Client: The target is a serine/threonine protein kinase from an unclassified Streptomyces.

Target sequence: MRLRRPASTAAAAVAIAAATALAASPAHAAEQWITFSYESPSGGWGYSTVTTGTSLKQLTCDQGTPDGLRTVSHLTMPNGNVHTLHASQGSGKCIDGSYSPMRGTYTLRVCLRNGAYGTDRHCDQNTFQY

Starting nanobody: QVQLQESGGGSVQPGGSLTLSCAASGYTDGIKFMGWFRQAPGKENEGVAAIRWSDGSATYADSVKGRFTISRDNAKDTVYLRMNSLKPEDTAIYYCASATYDEDYLGYKLYWGQGTQVTVSS

Structure prediction before any mutation:
Amino acid sequence: MRLRRPASTAAAAVAIAAATALAASPAHAAEQWITFSYESPSGGWGYSTVTTGTSLKQLTCDQGTPDGLRTVSHLTMPNGNVHTLHASQGSGKCIDGSYSPMRGTYTLRVCLRNGAYGTDRHCDQNTFQY
Amino acid sequence: QVQLQESGGGSVQPGGSLTLSCAASGYTDGIKFMGWFRQAPGKENEGVAAIRWSDGSATYADSVKGRFTISRDNAKDTVYLRMNSLKPEDTAIYYCASATYDEDYLGYKLYWGQGTQVTVSS
């Protein structure tokens, strides 16, 4: 595992000031991470993203529910807090949450679940540094 | 860094077919999955199809099942979206996306292509 960023945040702050001259690239300062979950073959699937910016946005989307499964994401923050989102509004529907960004290690886990209290299935996760 | 280049968009009549391709270049050794998202005018971005790189398993949005097929050529780091039985509702900008390992962030970042327009109209 390689840590190439010496905890510098100067790039994000400088990009805000410089990006006014580069109006054609508003998303270039934002970073995104994604985790998928799917039930193969022909099952449900969903995904979750984390997007950086002034706030940190967790988006969770359900993309197919032939078996009634919802997409559930668990975002573990560097301080250990866990934010859980349920995309249960049907295929193609999303839910989001917004949080104060912090530097450190994140884990974005995405699973399919039958109902709010069911067992998580088909989980995958993405651990990243920010 | 990975770069994604889409091609194959265009205009067709309803019932027509198109095949999109997306070539990944740069640091492609870390690809975990690739897929397609689309954005129609006035609508939110939605996932269309995705393929897991480790085992080739594919998944699809309900709205395209049976009409679209995602496939890959690992030797070329390329994914394809074969779109059959196209409908006016399929009109959108289609974006290739990958989840690819980034050593600076020590995790899988989402990378986007520039998008390619698909227009289905009579």

Consultant: Every structure and binding effect discussed here is predicted by computation, not measured in a laboratory.

Client: Numbering sequentially along each chain, would the binder hold the target more firmly with F33S/R52H/E103W?

Consultant: No, about as firmly, by prediction, so the starting design remains the template. Binder Ser33 and His52 meet target Phe36 and Tyr38 respectively, as their predecessors do. Binder Glu103 only grazes target Arg4, and Trp103 finds no steady partner.

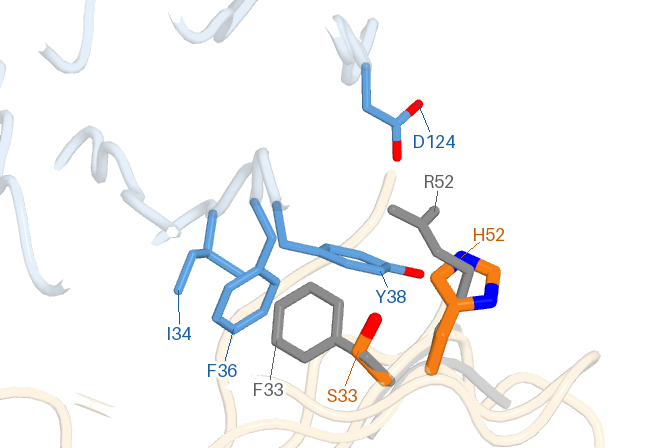
R52H and F33S near target Phe36 and Tyr38, with old side chains gray, new ones orange and target residues blue. Only one of the repeated predictions is pictured each time, with dashes for its possible hydrogen bonds; a bond that most other predictions lack is treated as absent in the text.

Client: What verdict would you give F33Y/A50F/A99S?

Consultant: Favourable; predicted binding goes up, and this becomes the template. Binder Ala50 touches only target Phe36, whereas Phe50 also reaches target Trp45, plausibly covering an aromatic patch better. Binder Tyr33 stays against target Phe36, Ser99 makes slight contact, and Tyr108 gains a backbone hydrogen bond with target Ile34. This mutant cannot apportion the credit.

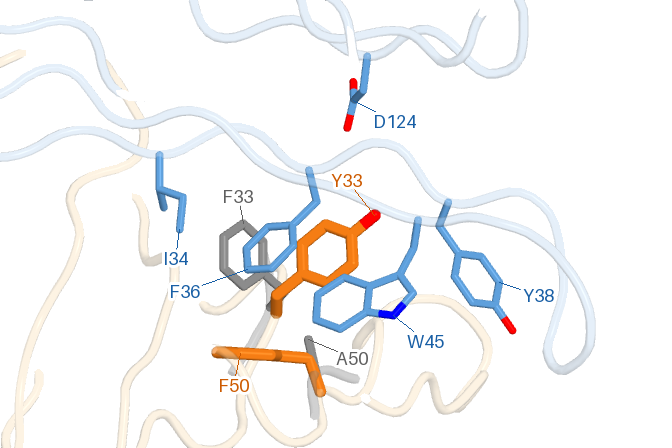
F33Y and A50F beside target Phe36, Tyr38 and Trp45.

Client: Briefly: R52K/S57E/L106F/G107R and binding?

Consultant: Greatly impairs it, as modelled. In the template, Arg52 rests on target Tyr38 and Leu106 on target Gln129. The mutant cannot be placed reliably, so crowding where arginine replaces the tiny Gly107 is only a guess.

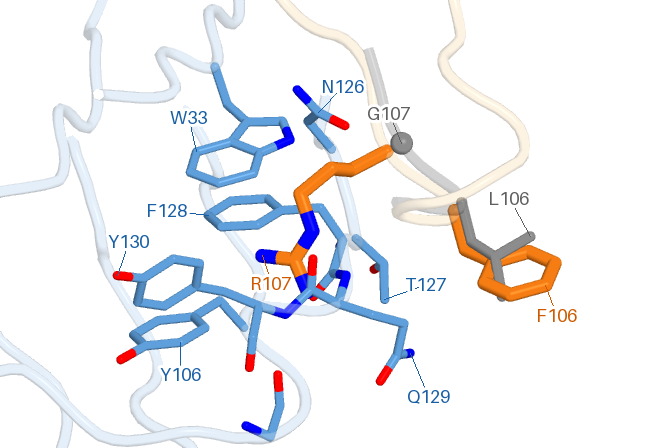
G107R and L106F overlaid on the template's pose, near target Trp33, Thr127 and Gln129.

Client: Suppose someone swaps in S99R. Is that an upgrade?

Consultant: No, a large predicted downgrade. Binder Ser99 merely brushes target Ile34 and Phe36; arginine leans on that Phe36 and forms a salt bridge with target Asp124. But the binder shifts, losing hydrogen bonds to target Glu31 and Ile34. The site seems too tight for a long side chain.

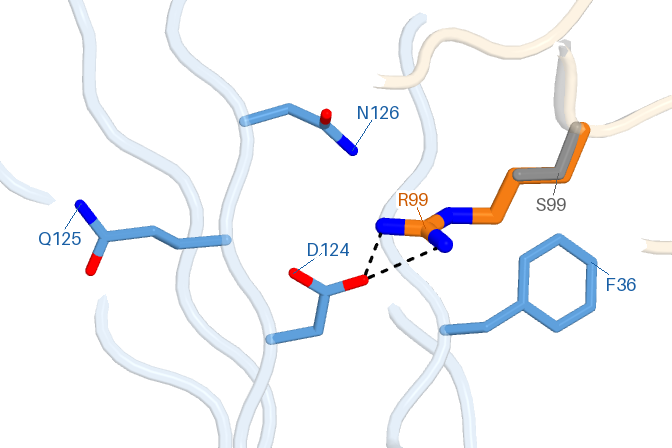
S99R near target Phe36 and Asp124, with the old binder overlaid on the new pose.

Client: Would Y33F/F50A/G56D/Y108F give a firmer hold?

Consultant: No, a weaker one is expected. Binder Ala50 gives up target Trp45, and Phe108 keeps target Asn126 but loses the backbone bond to target Ile34; either loss could matter. Binder Phe33 adds contact with target Tyr38, while position 56 still has no steady partner.

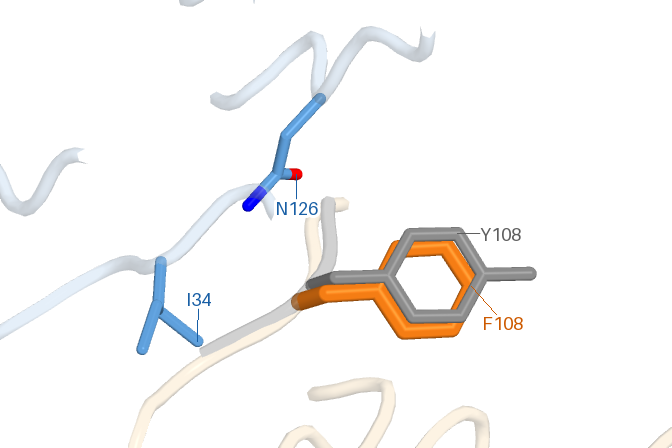
Y108F with target Ile34 and Asn126.

Client: Your verdict on Y105H/Y108H/K109H/L110Y?

Consultant: Very unfavourable; computed binding drops sharply. These template CDR3 residues supply a salt bridge to target Glu31 and backbone bonds to target Gln32, Ile34 and Gln129. With no dependable structure for the mutant, the damage cannot be traced to one substitution.

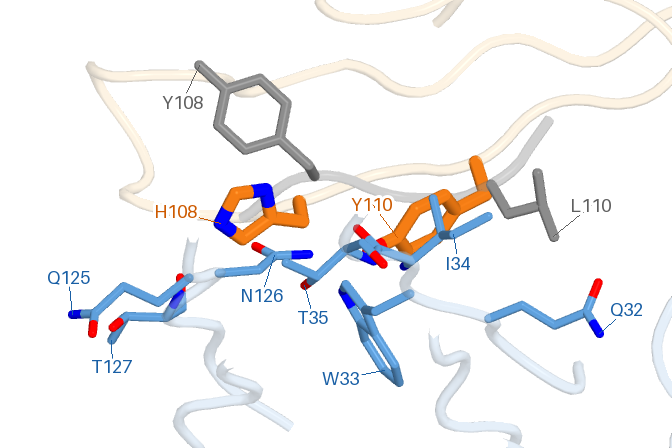
L110Y and Y108H overlaid on the template's pose, near target Gln32, Ile34 and Asn126.

Client: In short, Y33S/S57K/S99R/L106K and binding?

Consultant: Severely impairs it, by prediction, and the binder's placement is uncertain. S99R, already harmful alone, is a suspect, but the mutant also replaces Tyr33 and Leu106, which lie against target Phe36 and Gln129.

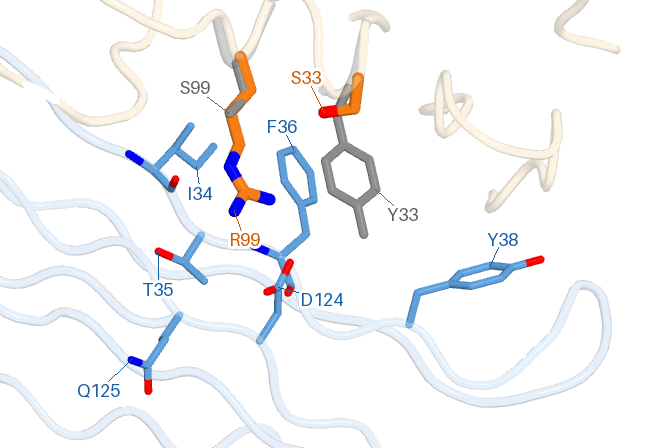
S99R and Y33S overlaid on the template's pose, near target Phe36 and Asp124.

Client: Would swapping in K32F/L106V/Y108G be an upgrade?

Consultant: No, a modelled downgrade. Binder Phe32 cannot keep lysine's salt bridge to target Asp124, Val106 leaves target Gln129, and Gly108 loses target Asn126 while retaining its backbone bond to target Ile34. The binder also shifts, and any of these changes may contribute.

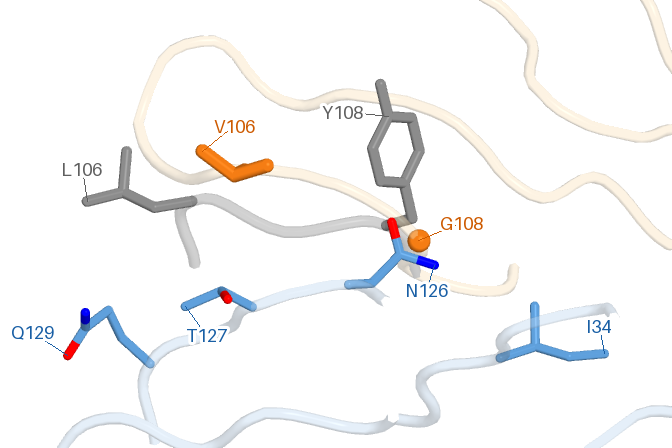
Y108G and L106V near target Ile34, Asn126 and Gln129.

Client: With Y33W/S99Y/Y108S/L110V, would the binder grip more firmly?

Consultant: No, far less firmly, the prediction says, and it offers no trustworthy arrangement. Enlarging binder residues 33 and 99 might crowd target Phe36, while shrinking 108 and 110 might weaken packing on target Asn126, Gln32 and Ile34.

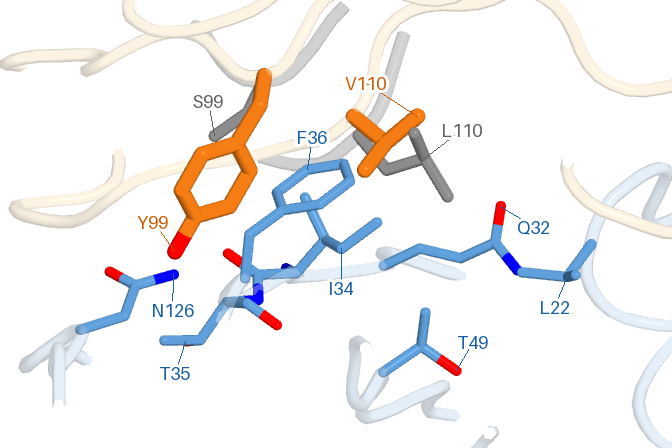
L110V and S99Y overlaid on the template's pose, near target Gln32, Ile34 and Phe36.

Client: How would you judge F50M?

Consultant: Unfavourable; predicted binding goes down. Methionine still touches target Phe36 and Trp45, but the binder moves and its Tyr108 loses the backbone bond to target Ile34. A rigid ring probably seats against those aromatics better than a flexible chain.

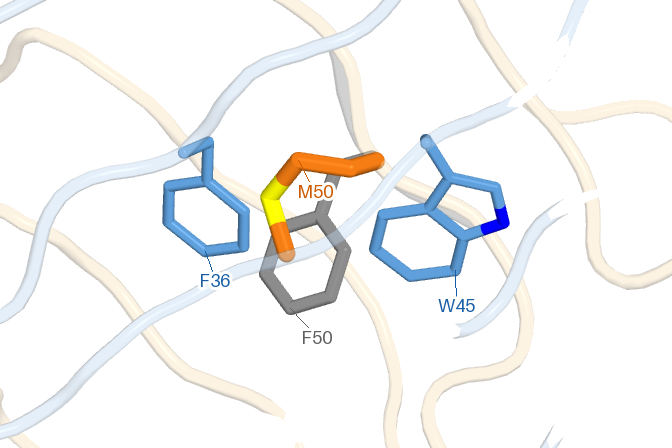
F50M beside target Phe36 and Trp45, with the old binder overlaid on the new pose.

Client: Briefly: Y33F and binding?

Consultant: No appreciable predicted effect, so the template keeps Tyr33. Either ring sits against target Phe36, suggesting that the hydroxyl adds little.

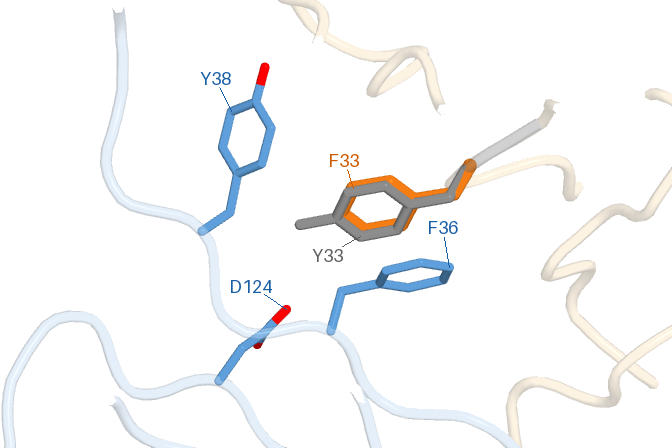
Y33F near target Phe36, Tyr38 and Asp124.

Client: Suppose Y33M/Y105I/Y108N goes in. An upgrade?

Consultant: No, a steep computed downgrade. Binder Met33 and Asn108 preserve their positions' contacts, but Ile105 lacks tyrosine's hydrogen bond and packing with target Glu31. The binder shifts, and its Lys32 loses the salt bridge to target Asp124. Losing both polar links may explain the drop.

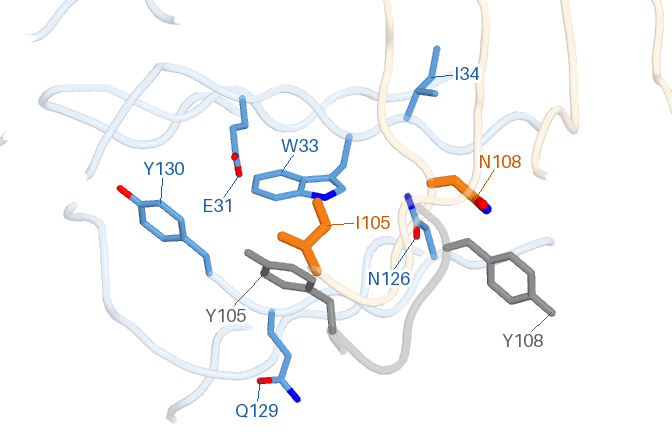
Y105I and Y108N near target Glu31, Trp33 and Asn126.

Client: Would Y105R make the binder hold on more firmly?

Consultant: Yes, more firmly, as predicted, and it becomes the template. Arginine replaces tyrosine's hydrogen bond to target Glu31 with a salt bridge, keeping the packing on target Trp33 and the backbone bond with target Gln129. Charge pairing probably helps, though the binder also resettles, bringing its framework against target Arg2 and Leu3.

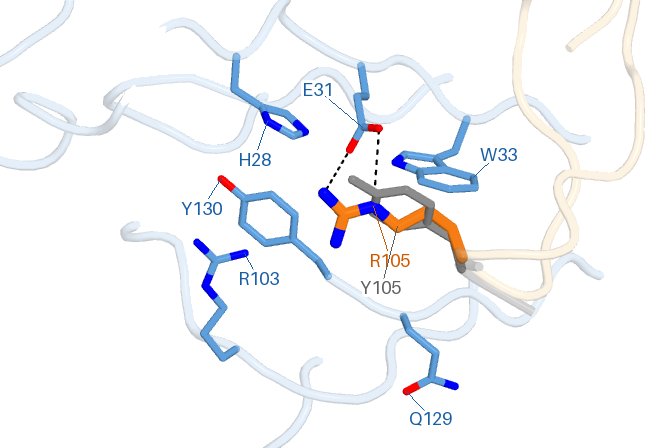
Y105R with target Glu31, Trp33 and Gln129.

Client: What is the verdict on F50L/R105K/L106V?

Consultant: Strongly unfavourable; modelled binding falls a long way. Binder Leu50 still meets target Phe36 and Trp45, Lys105 keeps the salt bridge, and Val106 stays on target Gln129. The binder moves and its Thr59 loses a hydrogen bond to target Trp45, but the contacts hardly explain so large a fall.

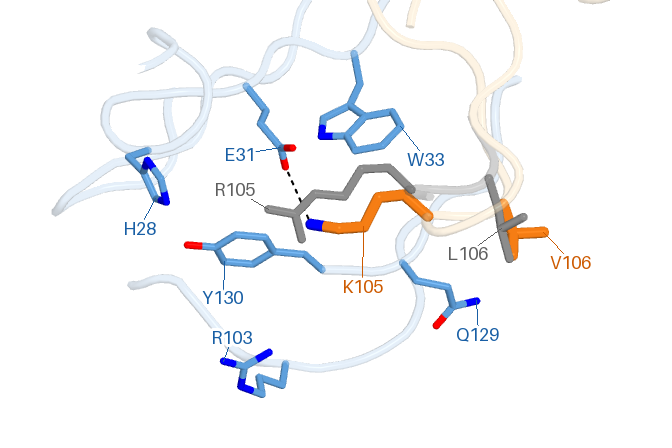
R105K and L106V near target Glu31, Trp33 and Gln129.

Client: In brief, W53Y/A58T/T100V/L106G and binding?

Consultant: Improves it, by prediction, making this the template. Binder Gly106 gives up leucine's packing on target Gln129, while neighbouring Gly107 gains a backbone bond with target Thr127, perhaps through added flexibility. Binder residue 58 barely reaches the target, and 53 and 100 have no steady contact before or after, but no substitution is isolated.

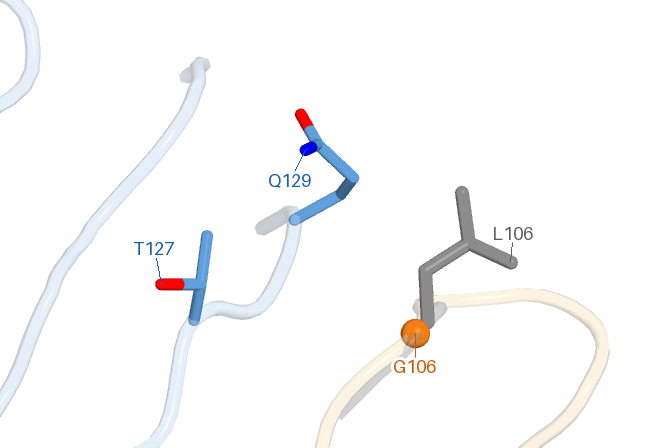
L106G beside target Thr127 and Gln129.

Client: If someone swaps in R52F/T59V/Y108R/L110T, is that an upgrade?

Consultant: No, an expected downgrade. Binder Arg108 gains a salt bridge to target Asp124, but binder Lys32 loses its own, so this may be merely an exchange. Binder Phe52 and Val59 lie on the target's aromatic patch, Thr110 lacks leucine's packing on target Ile34, and the shifted framework loses bonds to target Arg2 and Leu3.

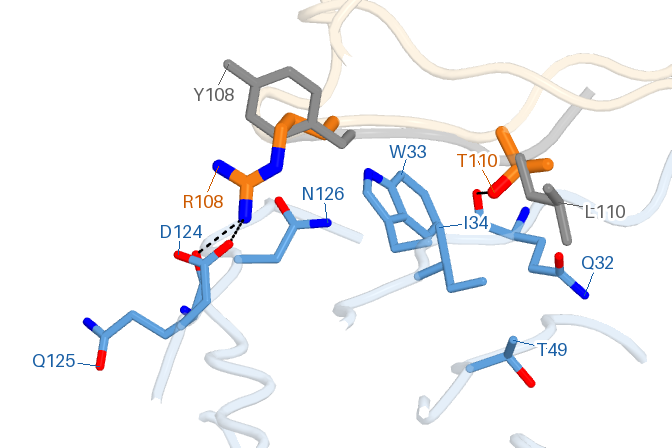
Y108R and L110T near target Gln32, Ile34 and Asp124.

Client: Would the hold be firmer with K109D?

Consultant: No, far weaker in the prediction. Binder Lys109 pairs with target Glu31 and lies along target Trp33. Aspartate hydrogen-bonds to that tryptophan but forfeits the salt bridge, and the binder shifts. Repulsion between the two acids is a likely contributor.

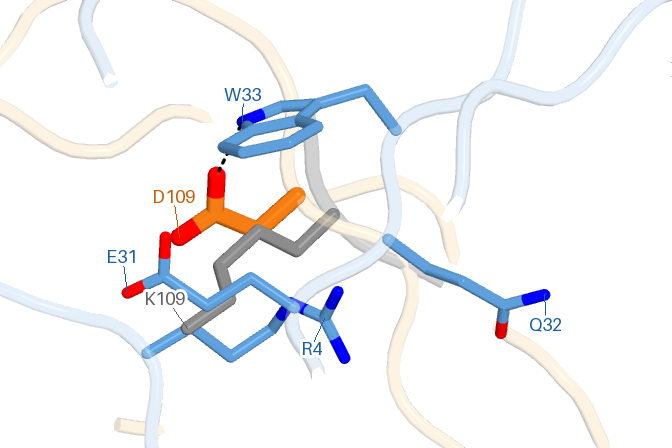
K109D beside target Glu31 and Trp33.

Client: And your verdict on T58K/T59K/R105N/G106D?

Consultant: Neutral; predicted binding is flat, and the template stays. Binder Lys59 adds a salt bridge to target Glu39, which Lys58 only skims, while Asn105 loses the one to target Glu31. A backbone bond to target Thr127 passes from binder Gly107 to Asp106. Gains and losses may cancel.

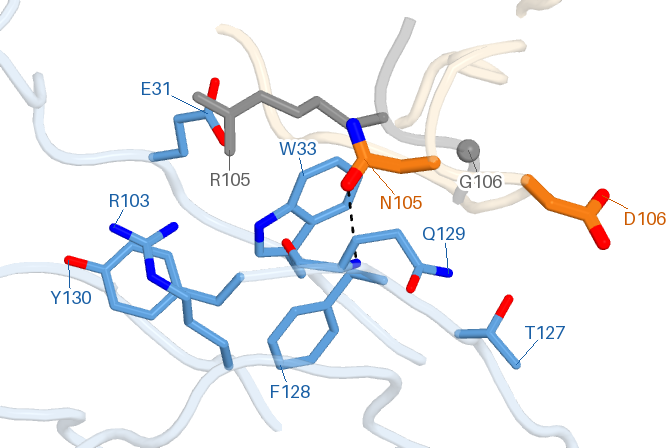
R105N and G106D near target Glu31, Thr127 and Gln129.

Client: Which design comes out best overall?

Consultant: The one carrying F33Y/A50F/W53Y/A58T/A99S/T100V/Y105R/L106G, predicted to bind far better than the start, with a confidently modelled interface.

Its sequence: QVQLQESGGGSVQPGGSLTLSCAASGYTDGIKYMGWFRQAPGKENEGVAFIRYSDGSTTYADSVKGRFTISRDNAKDTVYLRMNSLKPEDTAIYYCASSVYDEDRGGYKLYWGQGTQVTVSS

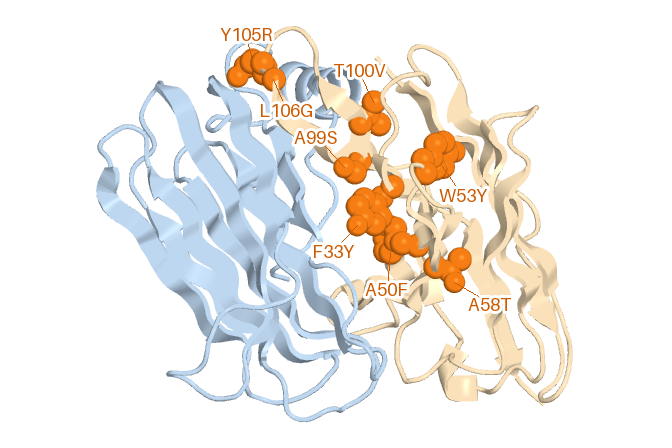
The whole final complex, with the target pale blue, the binder pale orange and side chains that differ from the start as orange spheres.

Client: What does this target want from a binder?

Consultant: The predictions favour rings against target Phe36 and Trp45: phenylalanine at binder position 50, with tyrosine or phenylalanine serving equally at 33. They favour positive charges facing the target's acids, namely binder Arg105 and Lys109 at target Glu31, and probably Lys32 at target Asp124.

Binder positions 105, 107, 108 and 110 anchor CDR3 through backbone bonds. Gly106, Tyr108 and Leu110 appear to suit that arrangement, though none is tested alone. The predictions favour keeping 99 small, and avoiding an acid at 109 or a flexible chain at 50. Even a new salt bridge can accompany weaker predicted binding when the binder shifts and existing bonds are lost.